# Side-chain swaps in a nanobody against YoeB

The target was the bacterial endoribonuclease YoeB: MGFRLVFSKQALKDARKLEQASLDRKAKKLLKILSENPFQNPPPYETLVGDLTGKYSRRINIHHRLVYKVLEEESTVIVFRMWTHYE

The starting nanobody, numbered sequentially along its chain, was: QVQLVESGGGLVQAGGSLRLSCAASGFTVSDYVVGWYRQAPGKQRELVAAIALFALTFYADFVKGRFTISRGNAKNTVYLQMNSLSVEDTAVYYCATYLPTPKSSGYTDYWGQGTQVTVSS

Here is the predicted structure of the unmutated complex.
């Protein structure tokens, strides 16, 4: 395991919603990628800008994204959200 | 309020097995990442295994399939089953969790006191 995962309180609530929606398998695949190489491409990720500079987004499905930050010096990924609505 | 207590360490012959337990209080083990770390004398502390959301498990490369992390939610306990032990596995084993810090993008580490594992040849 190259990077440890840390989940925000909101990300934990999001995880429960993903399990209830049967999307936990898709989220699990992305989390495994983050733990091994958070910069792996493919699958693609977006580098967020503005007030979200330093954060990244990966698509779970057409409605939900996994939003995270990489602390390279600590080999740590902090997951902030997994249940976000973008239209 | 958060507390982690390791148990199950001891002396074992090379090739033998041990099962470590990490009893947790002040948080629910199924809601957070819980990891096992080890530190041998004169070495840096290193990750052994972790269990996360969706029962996702992670293992250090040196584990090579010999160890299995699991959790018993009814007992709020995380386990490390260690098989095929060698003298190089001799260390103090710690469990740890990482809880998010309110109002920040950071986290707070919580550590147990450790349990000694000694593998004799």

All structures and binding outcomes here were predicted by a model, and none was measured.

## 1. Pro100 to Asn

Swapping Pro100 to Asn in the binder's CDR3 loop left it about as likely to bind, by the model. Either side chain rested against target Ser8, and binder Ser105 lost its hydrogen bond to target Lys69 at no evident cost. The starting design remained the running best.

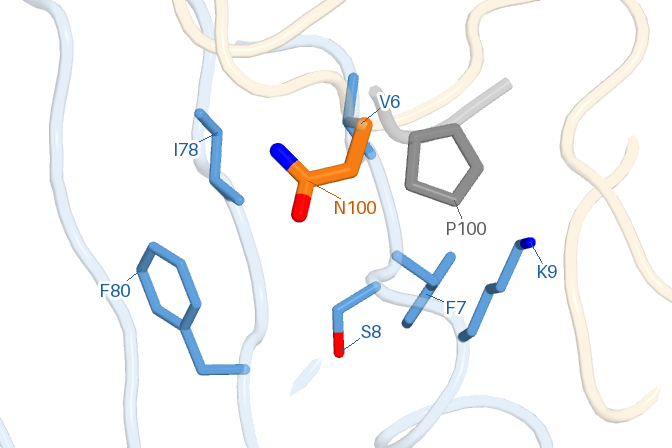
Pro100 (gray) to Asn (orange), with target Val6, Phe7, Ser8 and nearby residues in blue. The close-ups each come from a single predicted structure, whose polar contacts are dashed; the description keeps to bonds found in a majority of the models.

## 2. Lys103 to Asp, Ser104 to Leu

Two CDR3 swaps, Lys103 to Asp and Ser104 to Leu, made predicted binding more likely. Neither original residue had a steady hold on the target, nor did Asp103, but Leu104 settled against target Ser8 and Phe80. That packing probably helped, although the swaps were not tested separately. This candidate became the running best.

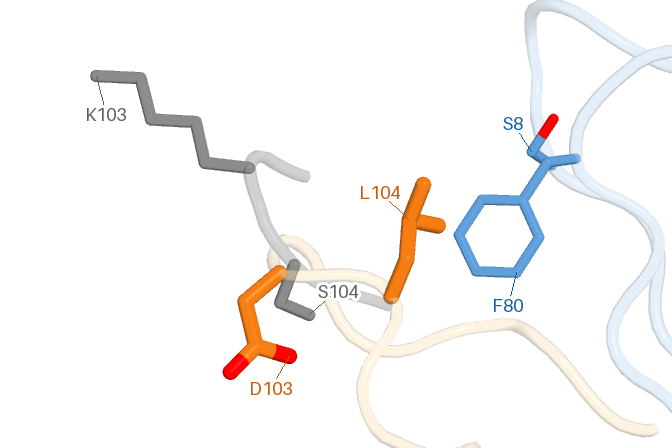
Lys103 to Asp and Ser104 to Leu, with target Ser8 and Phe80.

## 3. Asp31 to Asn, Leu56 to Asp

With Asp31 to Asn in CDR1 and Leu56 to Asp in CDR2, the model found binding far less likely. At binder position 31, a salt bridge to target Arg16 became a hydrogen bond. Leu56 had lain against target Lys28, Leu31 and Lys32, whereas Asp reached only Lys28. Lysine has a long hydrocarbon stem, so this patch may suit a nonpolar partner despite its charge.

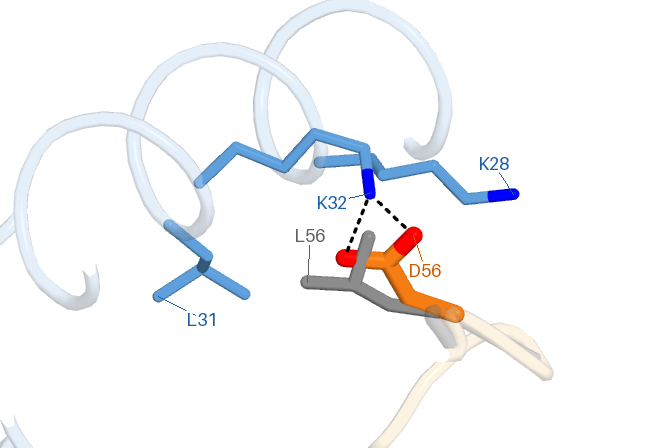
Leu56 to Asp, with target Lys28, Leu31 and Lys32.

## 4. Ala50 to Ile, Pro100 to Leu

Pairing Ala50 to Ile in CDR2 with Pro100 to Leu in CDR3 sharply lowered the modelled likelihood of binding. Leu100 kept target Val6 and added Ser8 and Ile78. However, Ile50 lost alanine's faint contact with target Met1, and binder Leu47 and Phe58 also left Met1. The bulkier isoleucine may have disturbed that region, but either swap could be responsible.

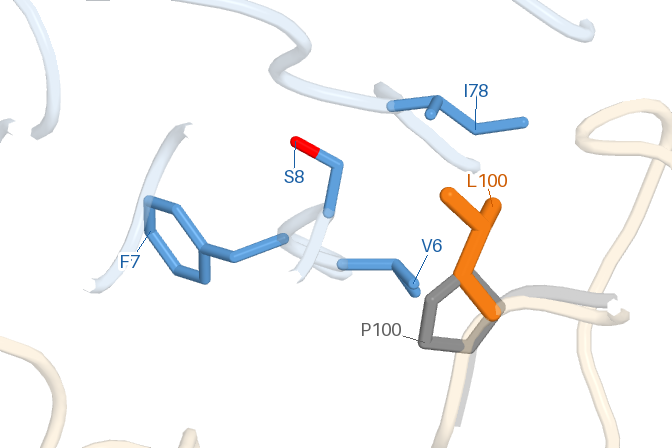
Pro100 to Leu, with target Val6, Phe7, Ser8 and Ile78.

## 5. Phe58 to Tyr

The candidate carrying Phe58 to Tyr in CDR2 was more likely to bind, by the model. The ring left target Ser35 but stayed against Met1, and gained a hydrogen bond to the Met1 backbone. Tyrosine's hydroxyl plausibly added a polar anchor to existing packing. This became the running best.

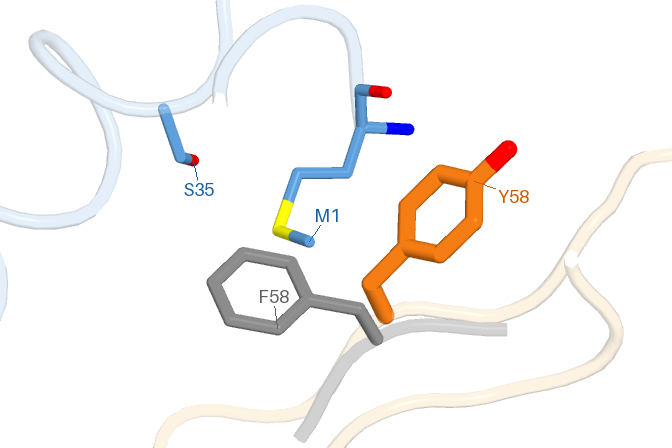
Phe58 to Tyr, with target Met1 and Ser35.

## 6. Tyr98 to Trp, Leu99 to Val

Tyr98 to Trp and Leu99 to Val, both in CDR3, made binding less likely in the prediction. Trp98 kept target Arg4 and added Val6, which binder residue 99 only grazed in either form. Elsewhere, binder Tyr58 lost its hydrogen bond to target Met1, perhaps offsetting the extra packing.

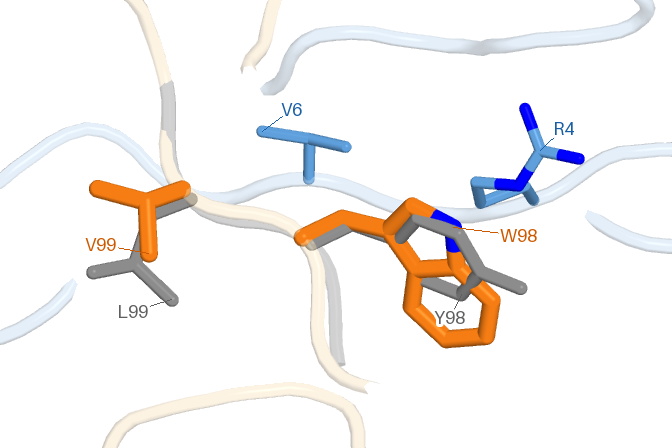
Tyr98 to Trp and Leu99 to Val, with target Arg4 and Val6.

## 7. Asp31 to Met, Leu56 to Gln

After Asp31 to Met and Leu56 to Gln, the nanobody was far less likely to bind, by the model. Met31 touched target Leu12 just as Asp had. Gln56 kept target Lys28 but lost Leu31 and Lys32, echoing candidate 3. Polar residues seemed poorly suited here, although both candidates also changed binder position 31.

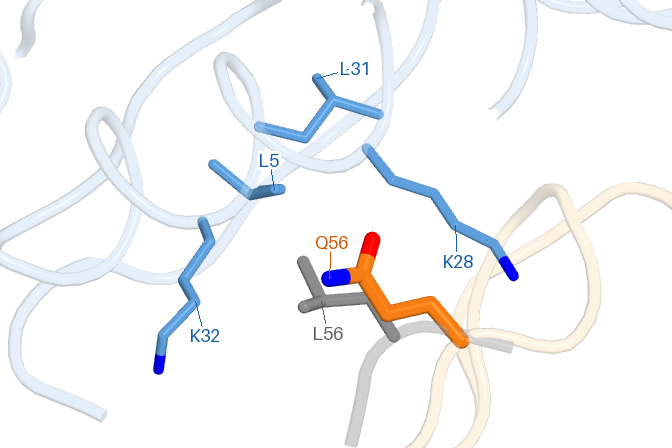
Leu56 to Gln, with target Leu5, Lys28, Leu31 and Lys32.

## 8. Tyr32 to Met, Phe54 to Glu

Combining Tyr32 to Met in CDR1 with Phe54 to Glu in CDR2 made predicted binding far less likely, and the model could not place the binder reliably. Tyr32 had touched target Leu12, while Phe54 had nestled among target helix residues including Ala15, Leu18, Ala27 and Leu31. A carboxylate would probably suit neither those nonpolar neighbors nor target Glu19 and Asp24 beside them.

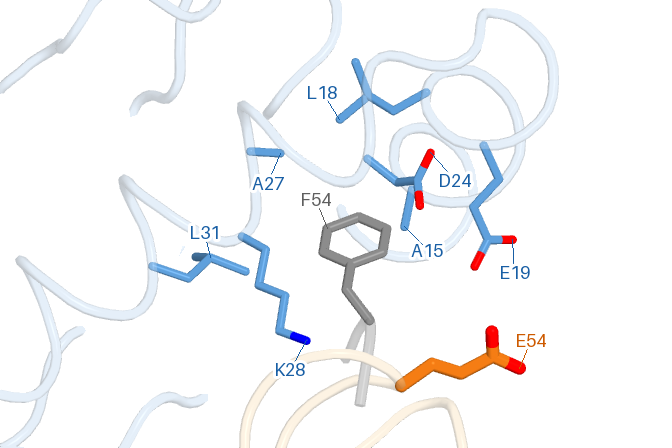
Phe54 to Glu, laid onto the earlier design's pose, with target Ala15, Glu19, Asp24 and Leu31.

## 9. Leu104 to Trp

On its own, Leu104 to Trp in CDR3 left the candidate far less likely to bind, by the model. Trp retained target Ser8 and Phe80 and added Ile78, but binder Leu47 and Tyr58 lost hold of target Met1. Accommodating the large ring may have shifted the whole binder.

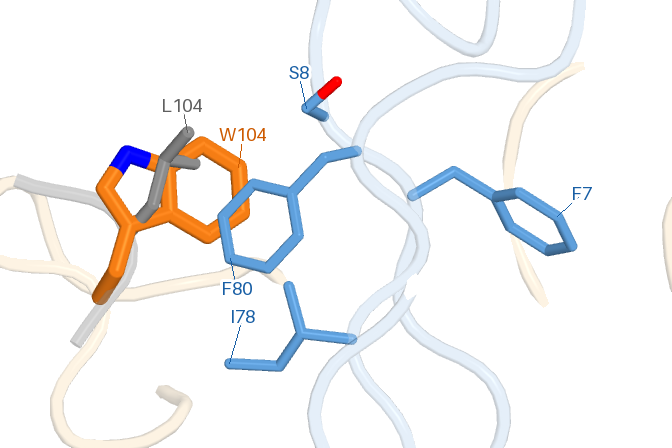
Leu104 to Trp, with target Phe7, Ser8, Ile78 and Phe80.

## 10. Tyr98 to Arg, Ser105 to Asn

The CDR3 swaps Tyr98 to Arg and Ser105 to Asn hardly changed the predicted likelihood of binding. Arg98 formed hydrogen bonds to target Thr76 and the Glu74 backbone, and Asn105 formed one to target Lys69. But Arg98 also put a positive charge beside target Arg4, which binder Tyr107 no longer held. Gains and losses may have cancelled, and neither swap was kept.

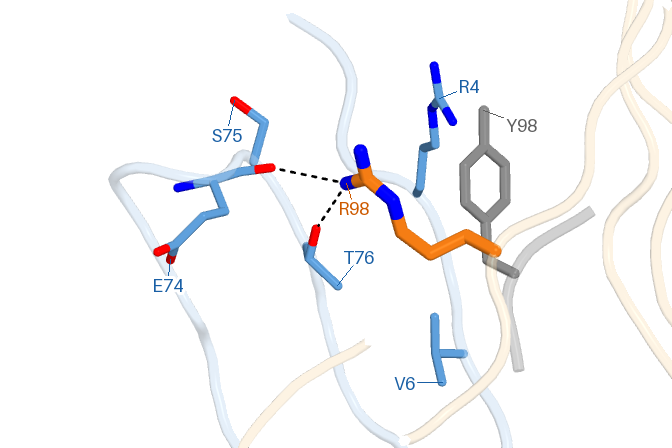
Tyr98 to Arg, with target Arg4, Val6, Glu74 and Thr76.

## 11. Leu104 to Gly, Ser105 to Gly

With Leu104 to Gly and Ser105 to Gly in the binder, the model judged binding far less likely. Leucine's packing against target Ser8 and Phe80 dwindled to a faint touch on Phe80, while binder position 105 remained marginal. Lost packing and a more flexible loop could both have contributed.

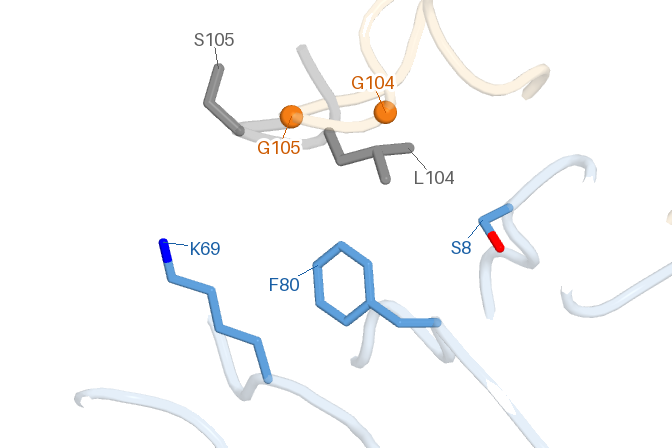
Leu104 to Gly and Ser105 to Gly, with target Ser8, Lys69 and Phe80.

## 12. Ala50 to Arg, Leu53 to Asp

Ala50 to Arg and Leu53 to Asp, both in CDR2, gave a candidate far less likely to bind, by the model, with no dependable bound arrangement. Ala50 had only brushed target Met1, but Leu53 had covered target Phe7, Leu12 and Ala15. Burying charges against these nonpolar residues was probably costly, though neither swap was isolated.

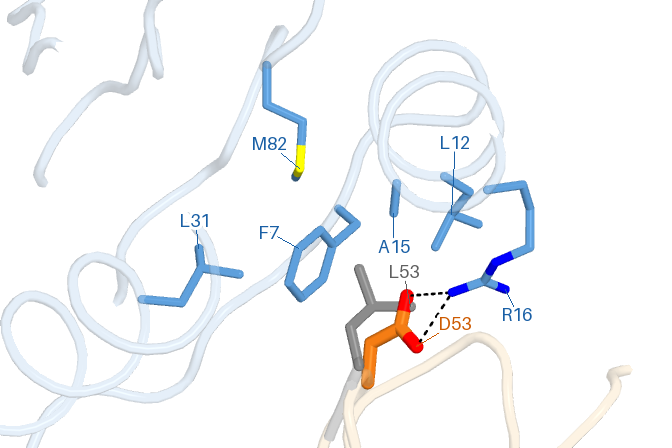
Leu53 to Asp, with target Phe7, Leu12, Ala15 and Arg16.

## 13. Gly106 to Pro

Changing Gly106 to Pro in CDR3 greatly reduced the computed likelihood of binding. Glycine had skimmed target Leu71 and Ile78, and proline packed against Ile78. Farther away, binder Asp31 left target Leu12, and binder Tyr58 lost its hydrogen bond to target Met1. Proline's restricted backbone may have reshaped the loop and tilted the binder.

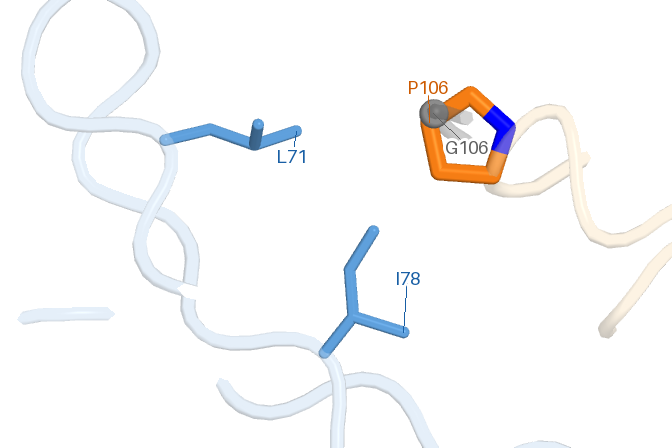
Gly106 to Pro, with target Leu71 and Ile78.

## 14. Leu56 to Tyr, Tyr107 to Glu

Leu56 to Tyr in CDR2, together with Tyr107 to Glu in CDR3, made modelled binding far less likely and left the binder's placement uncertain. Tyr107 had hydrogen-bonded to target Arg4 and lain against Val6, Glu74 and Thr76. Glutamate might have been repelled by target Glu74, or the larger Tyr56 might have crowded the target helix.

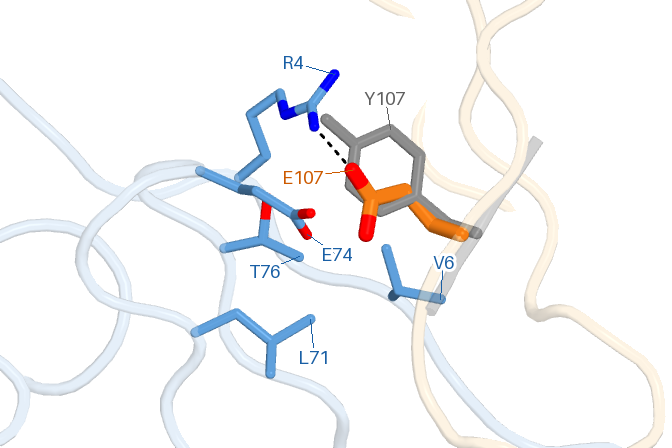
Tyr107 to Glu, with target Arg4, Val6, Glu74 and Thr76.

## 15. Phe54 to Leu, Gly106 to Ile

A binder with Phe54 to Leu and Gly106 to Ile was far less likely to bind, by the model. No trustworthy complex emerged, so there were no new contacts to interpret. Leucine may have underfilled the ring's site on the target helices, or isoleucine may have strained a loop that needed glycine.

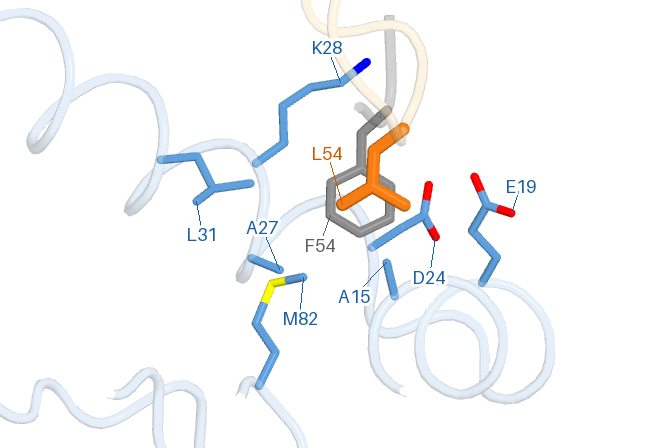
Phe54 to Leu, with target Ala15, Ala27, Lys28 and Leu31.

## 16. Tyr107 to Pro

Tyr107 to Pro in CDR3 left predicted binding about as likely as before. Proline kept only target Thr76, giving up Arg4, Val6 and Glu74. Meanwhile, binder Asp109 formed a salt bridge with target Arg4, which may have compensated. The running best kept its tyrosine.

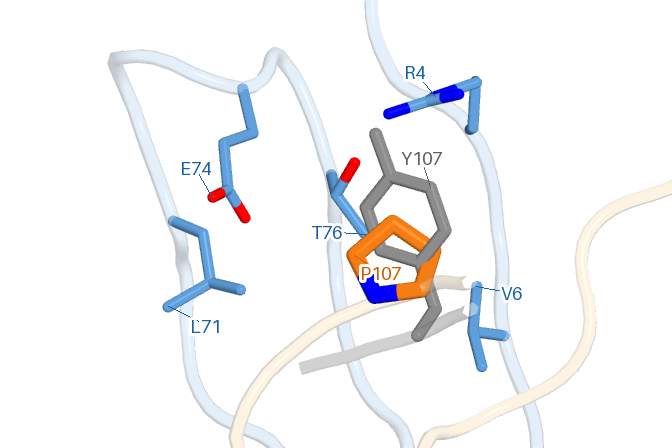
Tyr107 to Pro, with target Arg4, Val6, Glu74 and Thr76.

## 17. Tyr32 to Gln

Swapping Tyr32 to Gln in CDR1 made the nanobody more likely to bind, by the model. Tyrosine had leaned on target Leu12, whereas glutamine packed against target Phe7 and hydrogen-bonded to its backbone. The flexible amide apparently reached a polar partner that the ring had not. This candidate became the running best.

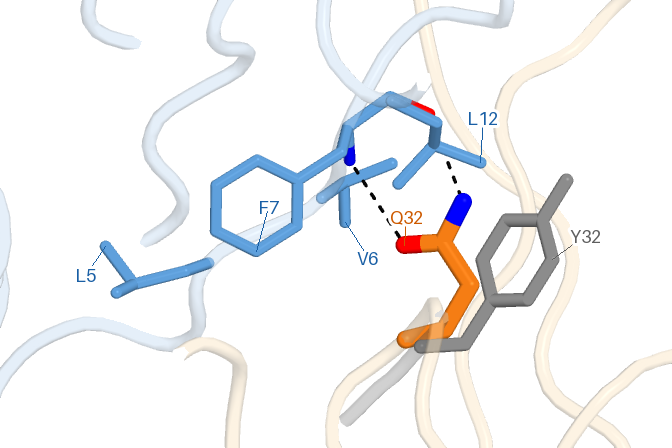
Tyr32 to Gln, with target Leu5, Val6, Phe7 and Leu12.

## 18. Ser105 to Gly

With Ser105 to Gly in CDR3, the modelled likelihood of binding stayed roughly level, and the running best stood. Both residues only grazed target Lys69, Leu71 and Ile78. This tolerance suggested that candidate 11 had suffered mainly from losing binder Leu104.

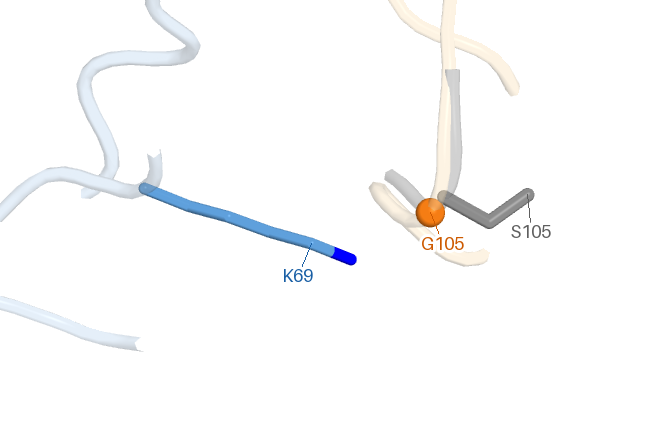
Ser105 to Gly, with target Lys69.

## 19. Val33 to Leu, Tyr98 to Leu

Val33 to Leu in CDR1 and Tyr98 to Leu in CDR3 together raised the predicted likelihood of binding, and both were kept. Binder residue 33 traded target Leu5 for Met1, while Leu98 retained target Arg4 and added Val6. Binder Asp109 also gained a salt bridge to Arg4, possibly given room by the smaller residue at 98. Neither swap could be credited alone.

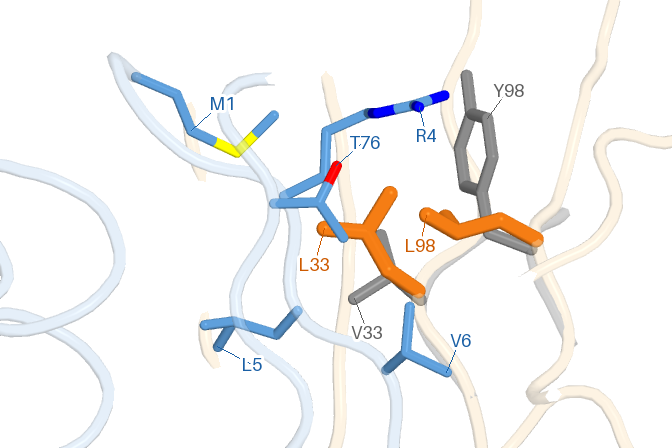
Val33 to Leu and Tyr98 to Leu, with target Met1, Arg4, Leu5 and Val6.

## What YoeB wants from a binder

Candidate 19 was the overall best, far more likely to bind than the start, by the model. It carried Tyr32 to Gln, Val33 to Leu, Phe58 to Tyr, Tyr98 to Leu, Lys103 to Asp and Ser104 to Leu.

Its sequence was: QVQLVESGGGLVQAGGSLRLSCAASGFTVSDQLVGWYRQAPGKQRELVAAIALFALTYYADFVKGRFTISRGNAKNTVYLQMNSLSVEDTAVYYCATLLPTPDLSGYTDYWGQGTQVTVSS

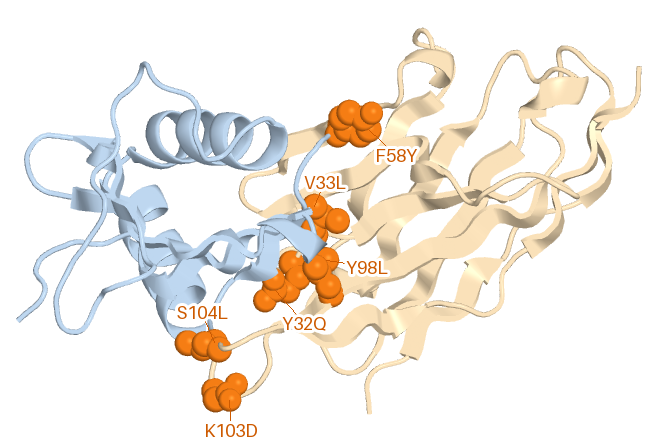
The final complex, with the target pale blue, the binder pale orange and side chains that differ from the start as orange spheres.

The predictions favored a nonpolar CDR2 core, with binder Leu53 against target Phe7, Leu12 and Ala15, binder Phe54 among the helix residues, and binder Leu56 across target Lys28, Leu31 and Lys32. Around it, they favored hydrogen bonds to the target backbone, from binder Gln32 to Phe7 and from binder Tyr58 to Met1, where binder Leu33 also packed. In CDR3, medium-sized nonpolar residues fared best, with Leu98 on target Arg4 and Val6 and Leu104 on target Ser8 and Phe80, while binder Tyr107 and Asp109 gave Arg4 polar partners.

The model disfavored candidates with charged or polar residues in the CDR2 core, although these always came with a second swap. It also argued against tryptophan or glycine at binder position 104, and against replacing binder Gly106 with a rigid or bulky residue. Extra local packing repeatedly failed to help when contacts with target Met1 were lost.